# Mutating an antibody Fv against a Leptolinea DUF1858 protein

Target, a DUF1858 domain-containing protein from Leptolinea: MAFTLDTMIGTILDDPKAKEIIEQYTPRAYSDPMVGMIRGMTINNVLAMPQAALMGINREKAEKLLAELNSRMG

Starting Fv: VH: QVQLVQSGAEVKKPGASVKVSCKASGYTFKSHLMNWVRQAPGQGLEWMGWIAPLFGVGNYAQKVQGRVTMTADTSTSTAYMDLRSLRSDDTAVYYCARSPDPRYTGYSNALDVWGQGTTVTVSS VL: DIVMTQTPLSLSVTPGQPASISCKSSQSLVTGSGNLKLYWYLQKPGQPPQLLIYEGSNRASGVPDRFSGSGSGTDFTLKISRVEAEDVGIYYCMQTLQHPLTFGQGTKVEIK

Structure prediction before any mutation:
């Protein structure tokens, strides 16, 4: 089952194969206290927040990341 | 020691509103989602939604969408659940329950600490 | 919504005997490369629920090893190898694959 914008972020972060990939590029994803907050959220929940635009997070970047993860796990 | 302490029991008439509080201690309140789960008498558990205290953003179950507002006050480490237009089938025990940080517990996506529950009775 | 179905709904057990509780989901709870998004809770009389098993088979801190979870896909089992008086209560399975989070109906365990 592939990851989507409605998959809980914690589900993505805790996937063993995704974790291997994510730790190589941004190991702080597993140590940053702010990441703990979003683990029960979906990417769509995050994209709906006003803070997303200020943080440089957008749908295009998120979809590209998911495509990369899904292709490498496949 | 992580602890969630909820406000006391409420008795309401149909059409009224109720606001239940959940005061947190022993952890960084603003960094964890706070969930609300209810349990009607003799019935199972029903997830109602969560509030993200740092961002002020809630996500609600469709069954209560439009009637519920979940908020948080980070200065007092208190979450609130406001349920409006009460009906008799809203009679239940209402629990707050936090989502953990698995780096400290290992409990990914669980509801690891629960409040003691708040009984809300809606009767005419 | 993912429907979680528990059987039996009630169980009377002689102290020291095993107990087994089934939970079935309306769709697979496995995502990515194998993570199970299934959890078990015990609600003792007069208490809020407490976490027993996370991600299918892992015991939460302080949970005795007489509790075990197993299963995959859509079929899951909680086993208690020897039921004790303190195990009385209602057991719930829960999924966290997607919102809304959903629970089984509960299984009440009593001592004969």

Binder residues carry H: (heavy chain) or L: (light chain), and target residues have no prefix. Numbering is sequential along each chain, not an antibody scheme. All structures and outcomes here were computed, and none was tested experimentally.

The site combined a greasy patch (Met34, Met37, Met41, Met49), a loop through Arg39 and Gly40, and a more polar flank around Thr11 and Asp14. In the starting model, CDR-H2 covered the methionines, CDR-H3 reached Arg39 and CDR-L1 lay along the flank. Each candidate was compared with the parent, meaning the best design so far.

## The polar flank and the methionine patch

The first candidate paired L:Thr31Ser with L:Leu101Ile. The threonine had rested against Thr11, while the leucine grazed Met8. It scored below the parent, with no reliable pose. Losing the threonine's methyl group may have cost some packing, but neither mutation was tested alone.

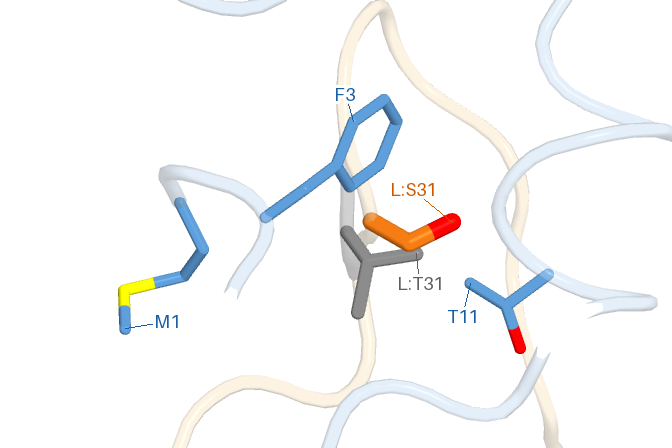
L:Thr31Ser near Met1, Phe3 and Thr11, with the old side chain gray, the new one orange and target residues blue. The close-ups each come from a single predicted structure, whose polar contacts are dashed; the text counts only contacts that most of the models share.

H:Asn59Phe and L:Gly32Tyr added two aromatic rings. The asparagine had brushed Asn45, and the glycine Met1, Phe3, Asp15 and Met73. Binding was predicted to be far weaker, and the pose was uncertain. A tyrosine may have been too bulky for a loop position that had no side chain before.

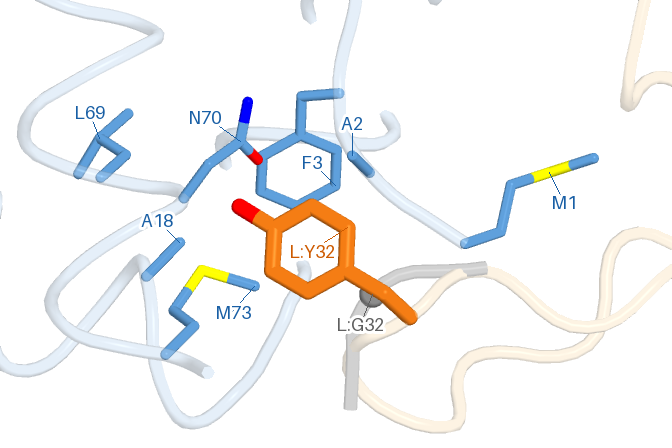
L:Gly32Tyr laid onto the parent's pose, near Met1, Phe3 and Met73.

In CDR-H2, H:Leu54Gly and H:Phe55Tyr changed two residues lying on Met34 and Met37, with the phenylalanine also reaching Met49. The pair was predicted to be severely damaging and could not be placed confidently. Removing one hydrophobic side chain and adding a hydroxyl to its neighbour probably made a poor match for the methionines.

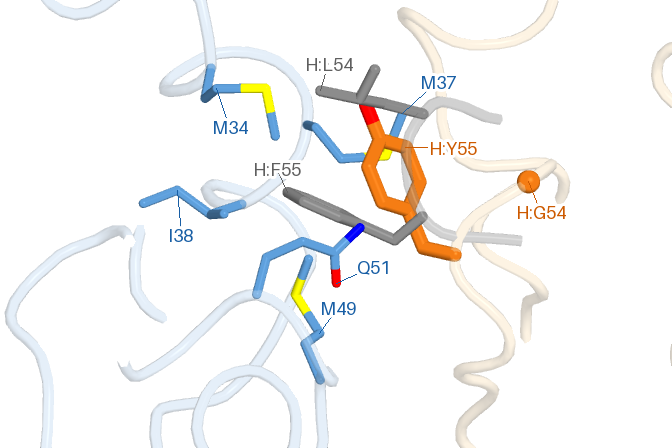
H:Leu54Gly and H:Phe55Tyr beside Met34, Met37, Ile38 and Met49.

## The Arg39 loop and its surroundings

H:Ser108Lys and H:Asn109Ile replaced a serine hydrogen-bonded to Asp14 and Arg39 and an asparagine hydrogen-bonded to Thr11. This candidate scored far below the parent. No dependable pose emerged, but lysine could have been repelled by Arg39, and an isoleucine side chain cannot form hydrogen bonds.

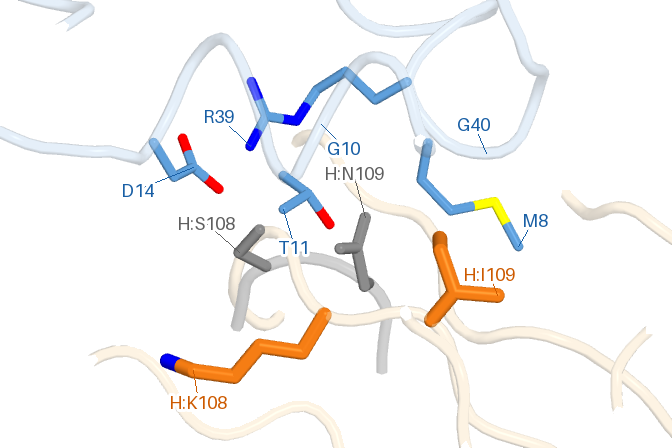
H:Ser108Lys and H:Asn109Ile near Thr11, Asp14, Arg39 and Gly40.

Next came H:Ala52Gly with H:Arg103Ala. The alanine had just touched Met37, and the arginine had skimmed the target from Tyr30 to Pro33. The candidate was predicted to bind much more weakly, without a settled pose. Such light contacts did not explain so large a loss.

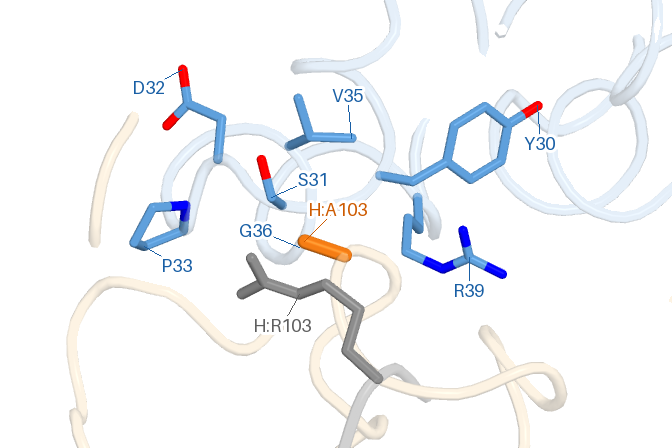
H:Arg103Ala laid onto the parent's pose, near Tyr30, Asp32, Pro33 and Gly36.

H:Leu33Met came with H:Ser108Glu. The leucine had sat against Met37, Gly40 and Met41, and the serine had hydrogen-bonded to Asp14 and Arg39. Predicted to bind far more tightly, this candidate became the parent. H:Glu108 formed a salt bridge with Arg39 and lay against Gly40. H:Met33 kept only the Gly40 contact, while H:Val57 gained one with Met41. Charge pairing was a plausible reason, consistent with the earlier lysine result, though the methionine may have contributed too.

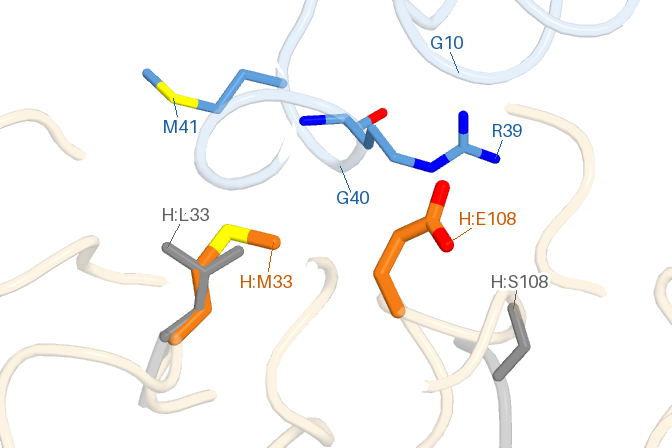
H:Ser108Glu and H:Leu33Met by Arg39, Gly40 and Met41, with the old binder laid onto the new pose.

## Around Asn45, Met8 and Asp14

H:Trp50Glu and L:Leu97Met replaced a tryptophan covering Met41 and Asn45 and a leucine just within reach of Met8 and Thr11. The result scored below the new parent. H:Glu50 only grazed Gly40 and Asn45, and L:Met97 stayed peripheral. H:Met33 shifted from Gly40 to Met41 and L:His99 gained a hydrogen bond to Asn45, but these apparently did not make up for the ring's broad surface.

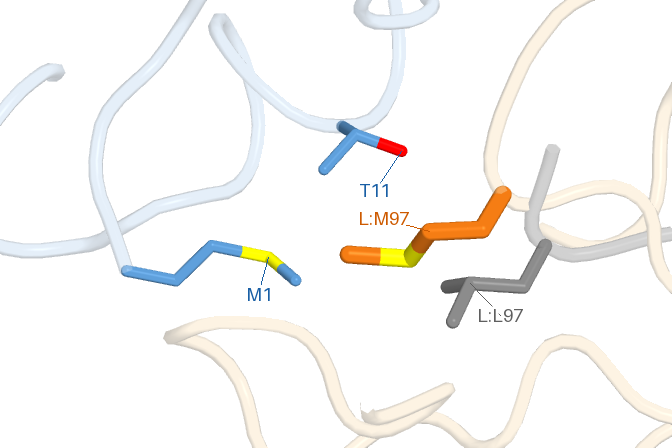
L:Leu97Met with Met1 and Thr11.

On the light chain, L:Asn35Arg was combined with L:His99Tyr. In this parent the asparagine scarcely reached Asp14, and the histidine leaned on Met8. The pair was predicted to be advantageous and was carried forward. L:Arg35 made a salt bridge with Asp14, despite sitting near the like charge of Arg39. L:Tyr99 contacted Met8 and Thr42 and hydrogen-bonded to the Gly40 backbone, while H:Val57 lost Met41. The charge pair, the larger ring or both could have supplied the gain.

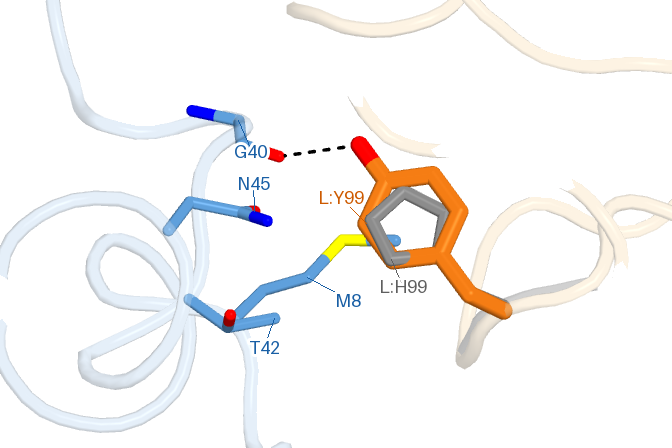
L:His99Tyr among Met8, Gly40, Thr42 and Asn45.

H:Asn59Phe returned, now with L:Thr96Ala. The asparagine had been packed against Asn45, and the threonine had lightly touched Met8. Both were predicted to be tolerated together, with no real gain, so the parent stayed. The new side chains kept the same contacts. That cast suspicion on L:Gly32Tyr in the earlier pairing, although the parent had since changed.

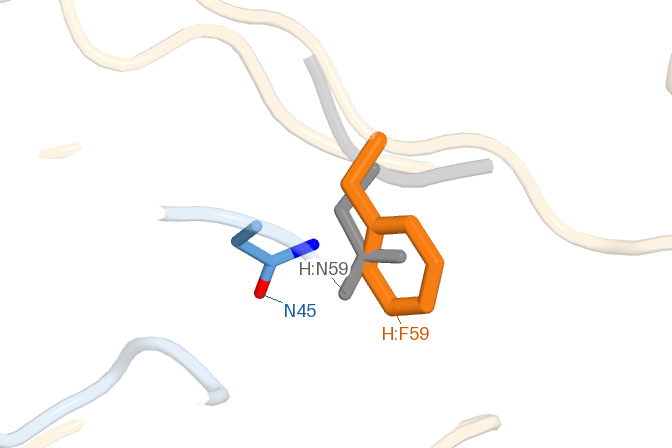
H:Asn59Phe beside Asn45.

H:Leu54Gln and L:Arg35Tyr replaced a leucine on Met37 and the arginine paired with Asp14. This candidate scored about level with the parent and was not kept. Glutamine still lay on Met37 and tyrosine rested against Asp14, though CDR-H3 lost contacts with Pro33, Arg39 and Gly40. The Asp14 salt bridge therefore seemed replaceable, unless the two mutations offset each other.

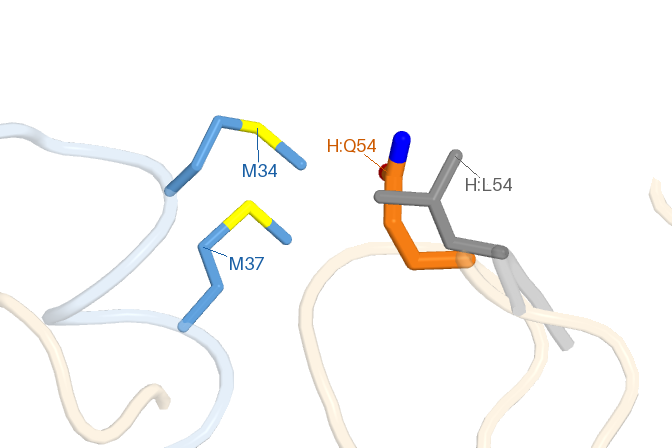
H:Leu54Gln beside Met34 and Met37.

## CDR-H3 and the neighbouring loops

H:Asp101Met and L:Thr96Met altered an aspartate with no consistent target contact and the threonine at the edge of Met8. Predicted binding was far weaker. H:Met101 brushed Met37 and Met41, and L:Met96 still only grazed Met8. Meanwhile H:Met33 and H:Glu108 lost their packing against Gly40, and H:Asn109 against Met8. The methionines may have disturbed the loops' shape, through added bulk or loss of the aspartate's charge.

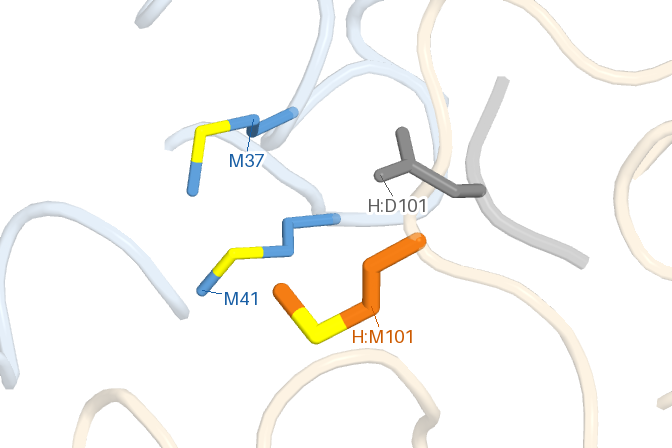
H:Asp101Met near Met37 and Met41.

H:Pro102Ile was then paired with L:Arg35Tyr. The proline had lain against Arg39, and the arginine had bridged to Asp14. The combination scored below the parent. H:Ile102 contacted Met37 instead, and L:Tyr35 again met Asp14. Although H:Thr105 reached Arg39, H:Leu54 lost Met37 and H:Arg103 lost Pro33 and Gly36. Since the tyrosine had been tolerated in another pairing, losing proline's rigidity was the likelier cause.

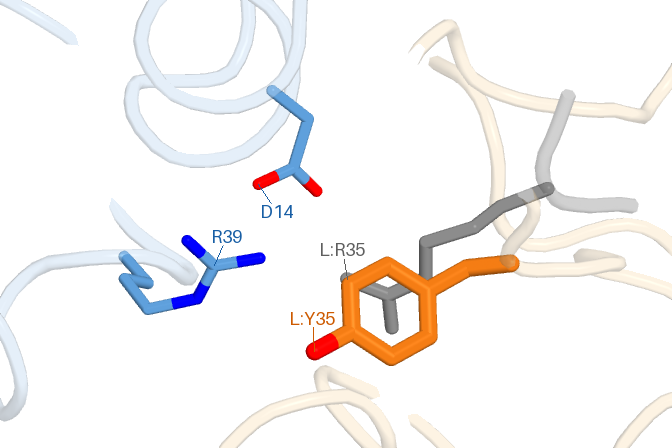
L:Arg35Tyr with Asp14 and Arg39.

H:Ser31Glu and L:Tyr99Glu introduced two acids. The serine had skimmed Met37, while the tyrosine had engaged Met8, Thr42 and the Gly40 backbone. They were predicted to be heavily damaging as a pair. H:Glu31 pressed against Met37, and L:Glu99 kept Met8 and Thr42 but lacked the hydrogen bond. That missing bond, or the cost of placing charges against methionines, could explain the drop.

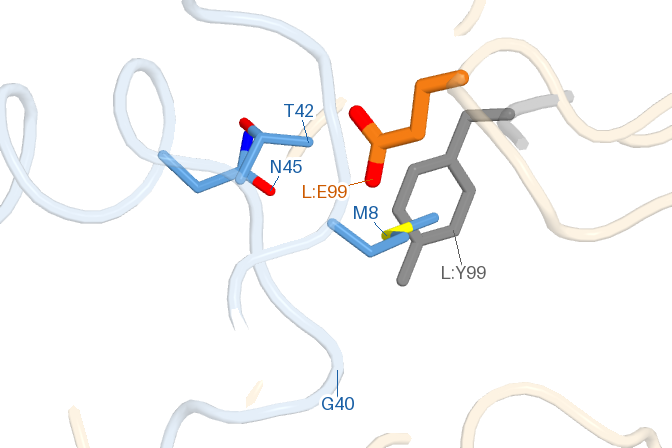
L:Tyr99Glu among Met8, Gly40, Thr42 and Asn45.

H:Ser31Ile and L:Leu101Met changed residues in faint contact with Met37 and Met8, respectively. Predicted binding was essentially unchanged, and the parent was retained. Neither new side chain held a steady target contact, which suggested that both positions were peripheral in this pose.

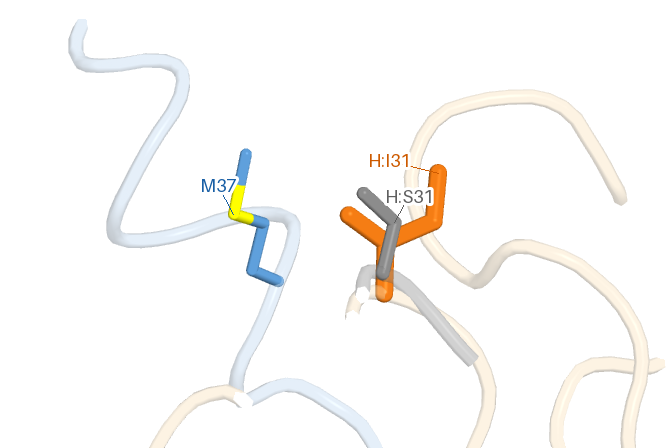
H:Ser31Ile near Met37.

H:Tyr104Asp accompanied H:Asn109Gln. The tyrosine had no lasting target contact, whereas the asparagine touched Met8 and hydrogen-bonded to the Gly40 backbone. The candidate scored on a par with the parent and did not replace it. H:Asp104 stayed clear of the target, and H:Gln109 kept Met8 without the hydrogen bond, so that bond appeared dispensable.

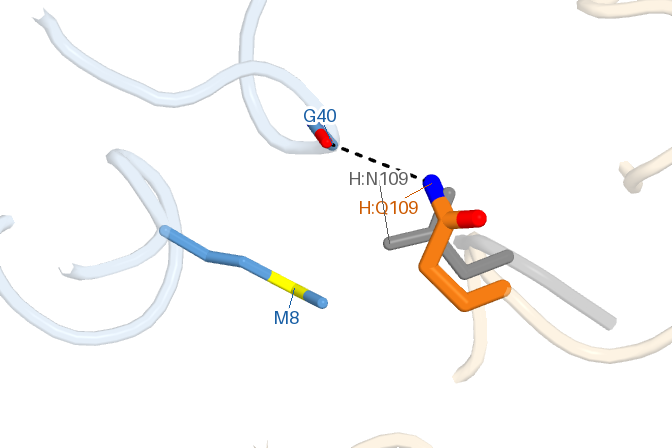
H:Asn109Gln beside Met8 and Gly40.

## The whole interface

The best design carried H:Leu33Met, H:Ser108Glu, L:Asn35Arg and L:His99Tyr, and was predicted to bind far more tightly than the starting Fv.

Its sequence: VH: QVQLVQSGAEVKKPGASVKVSCKASGYTFKSHMMNWVRQAPGQGLEWMGWIAPLFGVGNYAQKVQGRVTMTADTSTSTAYMDLRSLRSDDTAVYYCARSPDPRYTGYENALDVWGQGTTVTVSS VL: DIVMTQTPLSLSVTPGQPASISCKSSQSLVTGSGRLKLYWYLQKPGQPPQLLIYEGSNRASGVPDRFSGSGSGTDFTLKISRVEAEDVGIYYCMQTLQYPLTFGQGTKVEIK

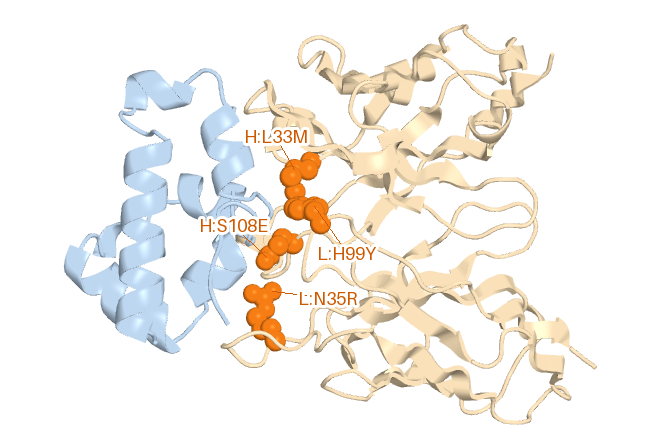
The final complex, with the target pale blue, the binder pale orange and the mutated side chains as orange spheres.

The predictions favored aromatic cover for the methionine patch, with H:Phe55 across Met34, Met37, Ile38, Met41 and Met49, and H:Trp50 on Met41 and Asn45. At the Arg39 loop they favored an acid at H:108 together with methionine at H:33, and probably a rigid H:Pro102. On the light chain, they favored tyrosine at L:99, packing and bonding to the Gly40 backbone, alongside a side chain at L:35 long enough to reach Asp14, whether arginine or tyrosine.

They disfavored acids against methionines (H:31, H:50, L:99), lysine facing Arg39, bulk at L:32, new glycines in CDR-H2, and replacing H:Asp101 or H:Arg103. Because every mutation came with a partner, each of these single-position preferences remained an inference.